The target, the ribosome maturation factor RimM from Gammaproteobacteria: MNIQDVFQQLETASDFELFRLKCAIDKVLEDPDRSNNLKAKLSLGMKVEYFCPDRNKAILCEVLKVNRTQVNIREIETGKGWNMPFYFLNLDHIETSLQSNMKVGMSKAEIALGDTLGFIRSRDNQECIGTVMKLNPKRVVIHLKDGLWNVPYSQVFPILDSHAVDTQTTGILIEQ

The starting nanobody: EVQLVESGGGLVQAGGSLRLSCVASGIISTSKNQAWYRQPPGNERDWVATIWRAMTSQADSVKGRFTVSRDNAKNTLYLQMNSLEPEDTATYYCWDKDHQIWGQGTLVTVSS

This is the structural model for those sequences.
Amino acid sequence: MNIQDVFQQLETASDFELFRLKCAIDKVLEDPDRSNNLKAKLSLGMKVEYFCPDRNKAILCEVLKVNRTQVNIREIETGKGWNMPFYFLNLDHIETSLQSNMKVGMSKAEIALGDTLGFIRSRDNQECIGTVMKLNPKRVVIHLKDGLWNVPYSQVFPILDSHAVDTQTTGILIEQ
Amino acid sequence: EVQLVESGGGLVQAGGSLRLSCVASGIISTSKNQAWYRQPPGNERDWVATIWRAMTSQADSVKGRFTVSRDNAKNTLYLQMNSLEPEDTATYYCWDKDHQIWGQGTLVTVSS
Repeated sequence: MNIQDVFQQLETASDFELFRLKCAIDKVLEDPDRSNNLKAKLSLGMKVEYFCPDRNKAILCEVLKVNRTQVNIREIETGKGWNMPFYFLNLDHIETSLQSNMKVGMSKAEIALGDTLGFIRSRDNQECIGTVMKLNPKRVVIHLKDGLWNVPYSQVFPILDSHAVDTQTTGILIEQ
Repeated sequence: EVQLVESGGGLVQAGGSLRLSCVASGIISTSKNQAWYRQPPGNERDWVATIWRAMTSQADSVKGRFTVSRDNAKNTLYLQMNSLEPEDTATYYCWDKDHQIWGQGTLVTVSS
């Protein structure tokens, strides 16, 4: 599984979709058979990386002890010891750096009449691309093929390749 | 408002066991980074154990004897203390790093 591609798809998911997937992932990680299969790959003195979610990085460590459901490790750089579930260890050498490709939101000063902007329409998650027609104090009016949309500045993003804008969905004039 | 309340302290003979609890009130979501500290009489407060998400760590002086755990459904942090020694005598505090708060402490006395 390419986790970078999955992560980029998740950036457009609804909050409920994210919650449902989190629940399912937690269930899969609780499976004792998966835990036992990971445990079988560990050995004392093994050097491996673990992923620290709060530091958002992979950290090189040494396996000191393998317990029934957890592994005891020591961080190589700091000497700090931790006990953790086996799935924190990057045994398959997965690239752990995940890059967000969503840059969402512009200021009014960044936008001119006639600019090409995109937004993700929240009710159907469709990418909409159109031409700026008017700049209101809190919203920008964007002309799509099927009408005008009044979109908050926080929800628009620039389109750097305007020659490829013919992917818009059908729209009716709606304030958002 | 978030408050931490420790319980389970008391008098125990050397070689005995105690289980300390720290209940967080006013927290809707599960705290992720919590610890136990202890302050022996006349001494500074010392780190005992940390739970950070699913990761745990213990001080060398208690390794193999003390186990930190968390019940997320009860929003409760535990410290299981086995093979207690007189030098384990201290006031034990829970610390919630996410909320930057201490509990009031619970006294553990280990007699010979």

The site on RimM took in strand residues Y50, C52 and K80 through M84, loop residues P53, D54, Q70 and P85, and helical Y87 and F88. It offered aromatic and other nonpolar surfaces, an exposed strand edge and an acidic side chain at D54. The nanobody met it with CDR2, from W52 to Q58. Numbering runs sequentially along each chain, without an antibody scheme.

Every structure and outcome here was computed, and none was measured in an assay. Each variant was built on the template, meaning the best design up to that point, and compared with it.

With A54V/S57V, the modelled interaction got weaker, and the starting design remained the template. The binder's A54 had rested on target P85 and F88, while its S57 lay against W82 and hydrogen-bonded to K80 and the G81 backbone. Valine has no hydroxyl to offer such bonds, which may have mattered. However, the variant had no reliable pose, and neither mutation can be singled out.

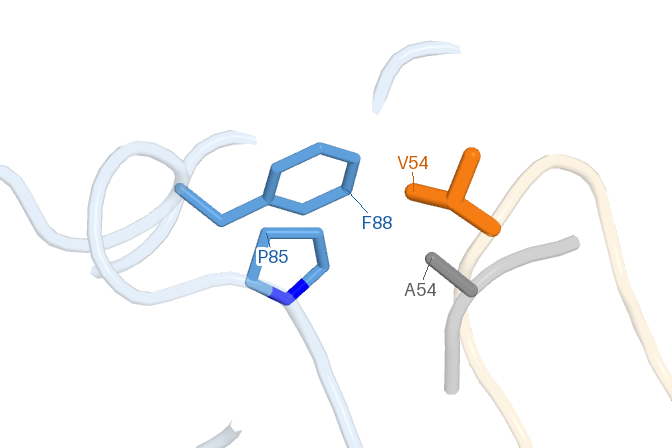
A54V beside target P85 and F88, with the old side chain in gray, the new one in orange and target residues in blue. Each close-up shows one of several predicted models, with close polar atoms joined by dashes; the description keeps to bonds found in a majority of the models.

W52I made the modelled interaction stronger and became the template. The tryptophan had packed against target C52, D54 and W82, with a hydrogen bond to D54. Isoleucine kept only the packing on D54 and W82. Elsewhere, binder R53 lost its salt bridge to target D54, and binder T56 lost a hydrogen bond to target N83. Since the design improved despite these losses, tryptophan may simply have been too bulky here.

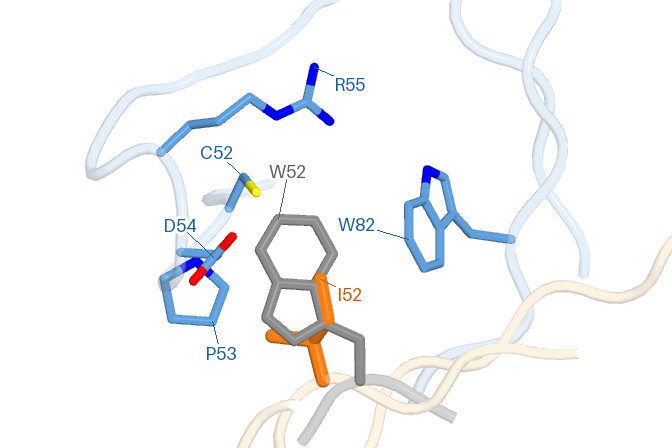
W52I with target C52, P53, D54, R55 and W82.

R53F/M55V/T56Q left the modelled interaction much weaker and was dropped. In the template, R53 lay on target P53, M55 nestled among target Y50, W82, M84 and F88, and T56 made a backbone-to-backbone hydrogen bond with target N83. A short valine probably cannot fill the space that methionine does, but with three mutations and no trustworthy pose, that is only a guess.

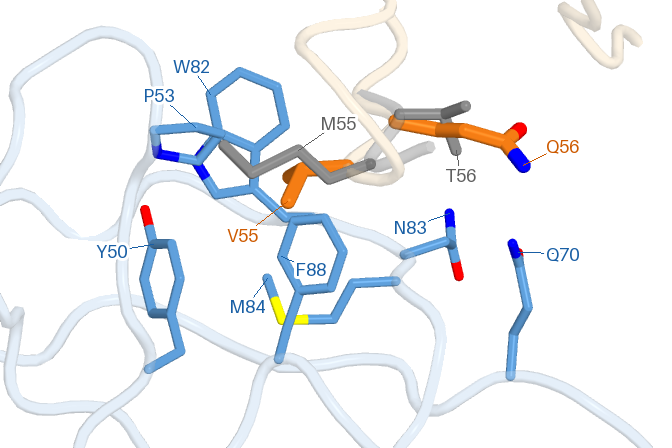
M55V and T56Q, laid onto the template's pose, near target Y50, W82, N83, M84 and F88.

The modelled interaction grew stronger with N33Y/R53Y/A54L, and all three mutations were carried forward. In CDR1, N33 had hydrogen-bonded to target D54, which the new tyrosine only grazed. Binder Y53 took over the arginine's place on target P53, and binder L54 met P85 and F88 as alanine had. Aromatic rings stack well on proline, and leucine offers more nonpolar surface than alanine, so better packing is plausible, although the credit belongs to the set.

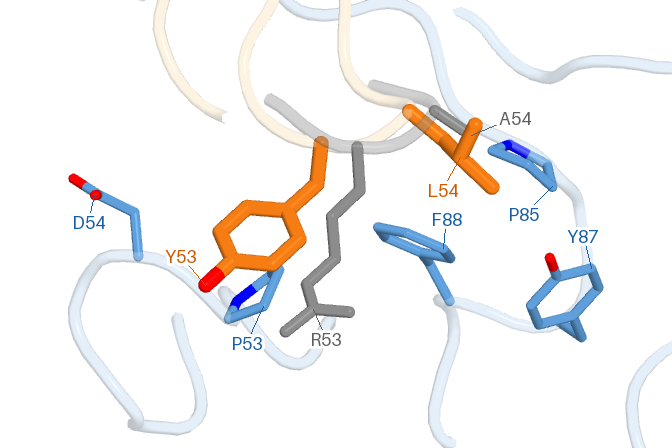
A54L and R53Y with target P53, D54, P85, Y87 and F88.

T56A weakened the modelled interaction, so threonine stayed. The backbone hydrogen bond to target N83 was present before and after, leaving the contacts with no explanation to offer. Threonine favors an extended backbone more than alanine does, and its branched, hydroxyl-bearing side chain may help hold this segment against the target's strand.

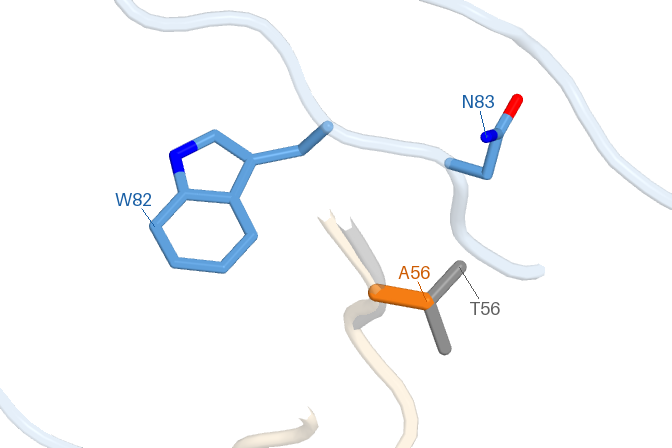
T56A next to target W82 and N83.

Y53R/Q58Y left the modelled interaction essentially unchanged and was not adopted. Arginine sat on target P53 just as tyrosine had. The binder's Q58 gave up its hydrogen bond to target N83 for a glancing touch by Y58, while binder T50 gained packing on target W82. Both mutations might have been neutral, or one might have offset the other.

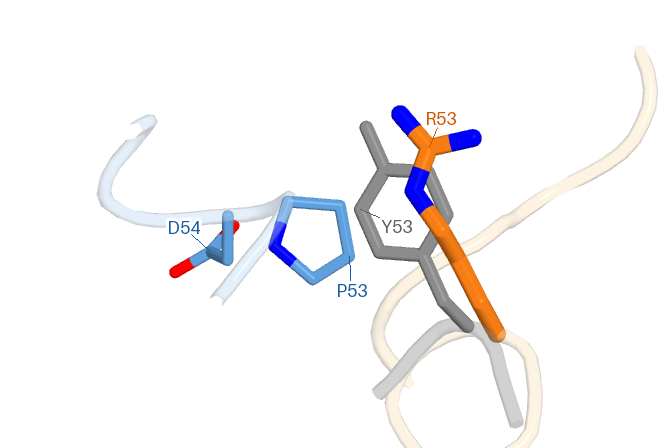
Y53R beside target P53 and D54.

After M55L, the modelled interaction was far weaker, and the template kept its methionine. Leucine still touched target Y50, W82, M84 and F88, and even added P53, so a missing contact was not the cause. Shape is the likelier reason: methionine is slender and flexible enough to settle between aromatic rings, whereas leucine's forked end may fit poorly. Two side chains of similar size and greasiness were far from interchangeable.

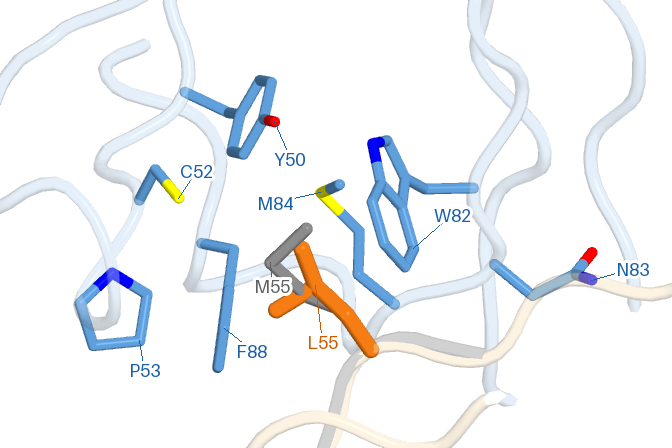
M55L among target Y50, C52, P53, W82, N83, M84 and F88.

K32D/Y53G/L54G gave a weaker modelled interaction and was set aside. Position 32 in CDR1 had no consistent contact as either lysine or aspartate. The glycines gave up the packing of Y53 on target P53 and of L54 on target P85 and F88. Instead, G53 merely brushed F88, and G54 skimmed Q70, N83, M84 and P85. Lost nonpolar surface and a floppier loop could both have contributed.

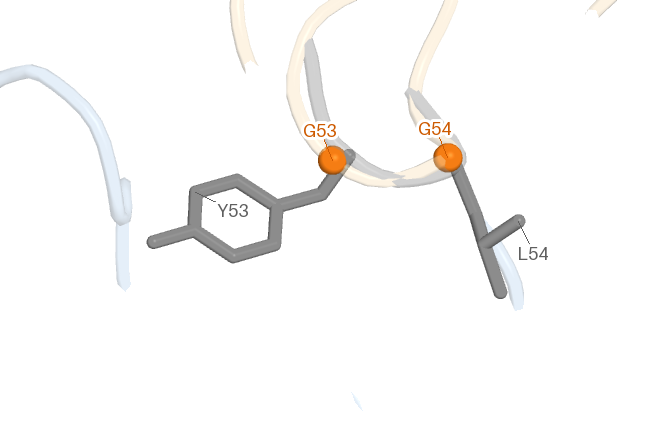
L54G and Y53G, with the old binder laid onto the new pose and no target residue near enough to draw.

I52A/Q58Y strengthened the modelled interaction and became the new template. Alanine kept the contact with target W82 but no longer reached D54, and Y58 again traded the glutamine's hydrogen bond for a light touch on target N83. Binder T50 packed on W82, as in the earlier variant containing Q58Y, and K97 in CDR3 formed a salt bridge with target D54. In this template, binder Y53 also packed on D54, and T56 had its additional hydrogen bond to N83. Shrinking position 52 may have let its neighbors settle closer, though I52A was not tested alone.

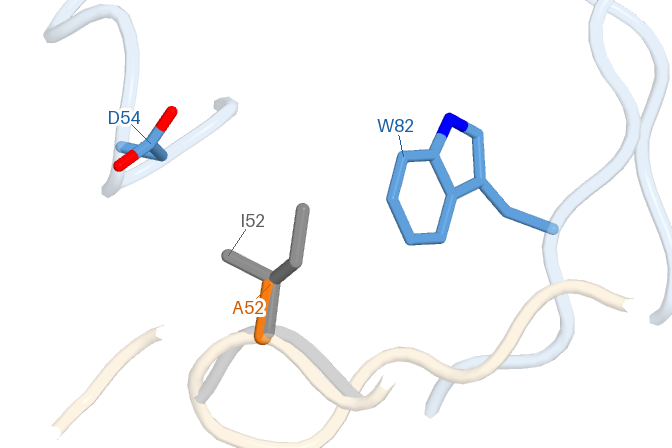
I52A with target D54 and W82.

The modelled interaction got weaker with K32N/A52Q/Q100D, which was not kept. Binder positions 32 and 100 made no steady contact before or after. Q52 retained alanine's packing on target W82, reached D54 and hydrogen-bonded to its backbone, but binder Y53 lost its own packing on D54. This fits the idea that a longer side chain at 52 crowds its neighbors, although indirect effects of the other mutations cannot be excluded.

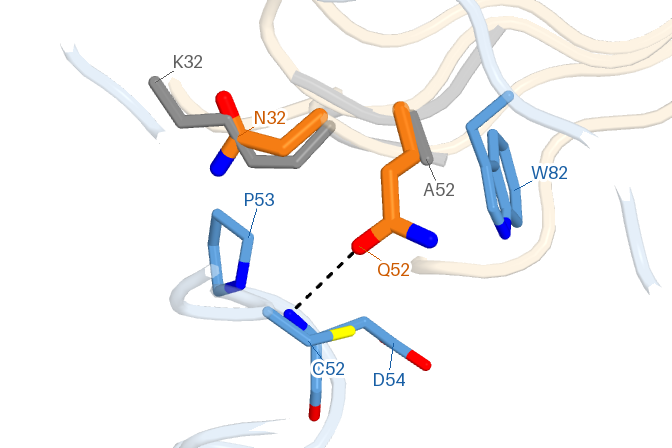
A52Q and K32N, with target C52, P53, D54 and W82 drawn.

Y53K/T56V weakened the modelled interaction sharply, and the template stood. Y53 had covered target P53 and D54, and T56 had held target N83 through both the backbone pairing and its additional hydrogen bond. Lysine lacks the ring, and valine mimics threonine's shape without its hydroxyl. Either loss could have mattered, but no dependable pose emerged to tell them apart.

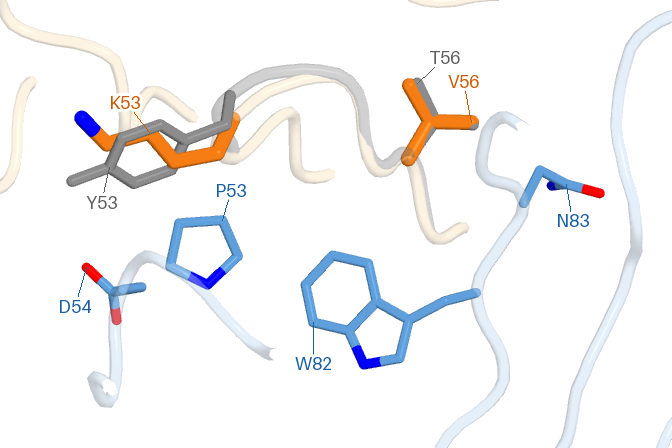
T56V and Y53K, laid onto the template's pose, with target P53, D54, W82 and N83.

Y53R, this time alone, made the modelled interaction weaker, so tyrosine was retained. Arginine kept the packing on target P53 but lost that on D54, and it formed no salt bridge despite the complementary charge. Tyrosine's broad ring seems to cover this loop better. It had not packed on D54 in the earlier template, which may be why the same mutation, paired with Q58Y, showed no net cost there.

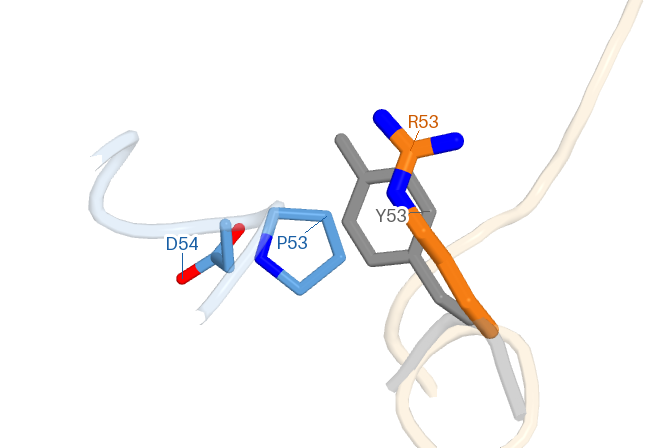
Y53R against target P53 and D54.

With A52F/M55I/K97G, the modelled interaction became much weaker, and the variant was discarded. It had no credible pose from which to read new contacts. The mutations put bulk where A52 had met target W82, placed a branched residue where M55 had sat in the target's aromatic cluster, and removed the lysine that paired with target D54. The first two echo earlier trends, but the loss cannot be apportioned.

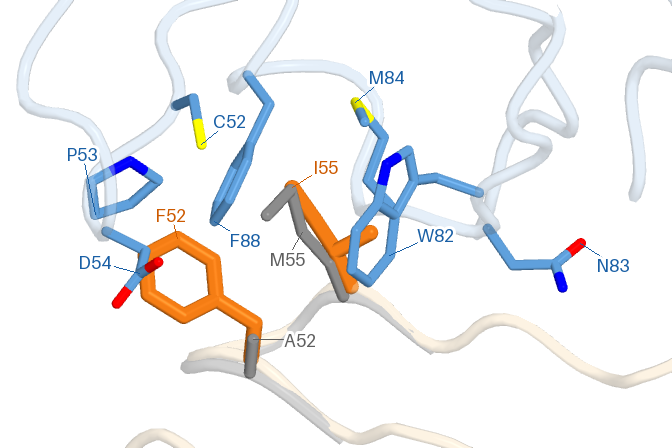
M55I and A52F, laid onto the template's pose, with target C52, P53, D54, W82, M84 and F88.

T56S/Y58E/K97N also produced a far weaker modelled interaction and was left behind. Serine preserved the backbone bond to target N83 but not threonine's additional hydrogen bond. E58 hydrogen-bonded to N83, which tyrosine had hardly touched, while N97 lost the salt bridge and all steady contact with the target. Removing a positive charge and adding a negative one may have been unfavorable near target D54, and the new hydrogen bond evidently did not compensate.

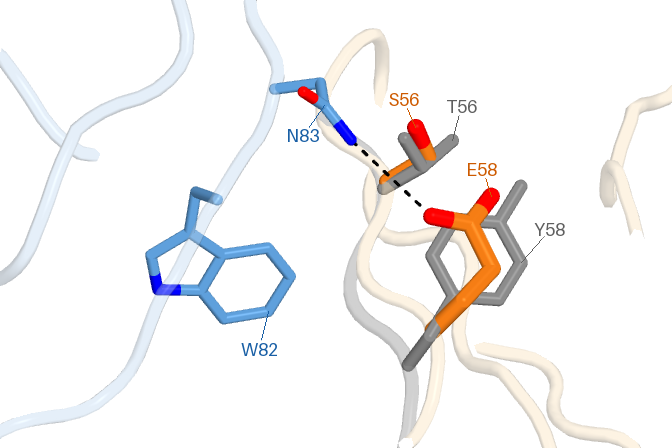
T56S and Y58E beside target W82 and N83.

Y53H/L54I led to a weaker modelled interaction, leaving the template as it was. Histidine still packed on target P53 and D54, and isoleucine on target P85 and F88, so the contacts do not account for the decline. A smaller, more polar ring or a differently branched side chain may have fitted the same surfaces less snugly.

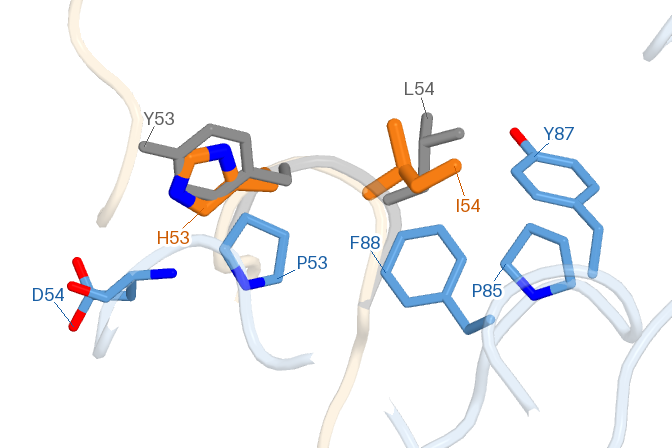
L54I and Y53H with target P53, D54, P85, Y87 and F88.

The best design was the template established by I52A/Q58Y, which differed from the start by N33Y/W52A/R53Y/A54L/Q58Y. Its modelled interaction was far stronger than the starting nanobody's, and its interface was predicted with confidence.

Its sequence: EVQLVESGGGLVQAGGSLRLSCVASGIISTSKYQAWYRQPPGNERDWVATIAYLMTSYADSVKGRFTVSRDNAKNTLYLQMNSLEPEDTATYYCWDKDHQIWGQGTLVTVSS

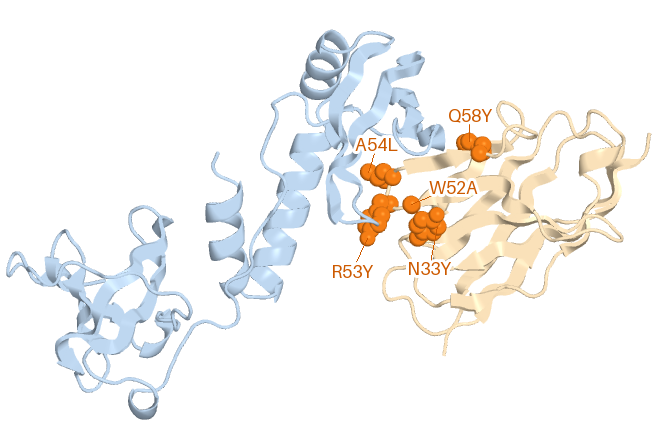
The whole final complex, with the target in pale blue, the binder in pale orange and side chains that differ from the start as orange spheres.

For this face of RimM, the predictions favored an interface carried mainly by CDR2. The clearest preference was for methionine at binder position 55, among target Y50, W82, M84 and F88. Threonine was preferred at 56, pairing with target N83, and a small residue at 52, where it shared target W82 with binder T50 and S57. Tyrosine at 53 covered target P53 and D54, and leucine at 54 covered target P85 and F88.

Support for the other positions came only from combined mutations. It pointed to keeping the binder's S57 for its hydrogen bond to the target G81 backbone and its K97 for the salt bridge to target D54. Tyrosine was accommodated at 33, where it ended up against D54, and at 58.

The predictions argued against bulk at binder position 52, branched side chains at 55, replacing T56, and stripping 53 and 54 down to glycine. Throughout, they appeared to reward a well-fitting shape more than an extra hydrogen bond.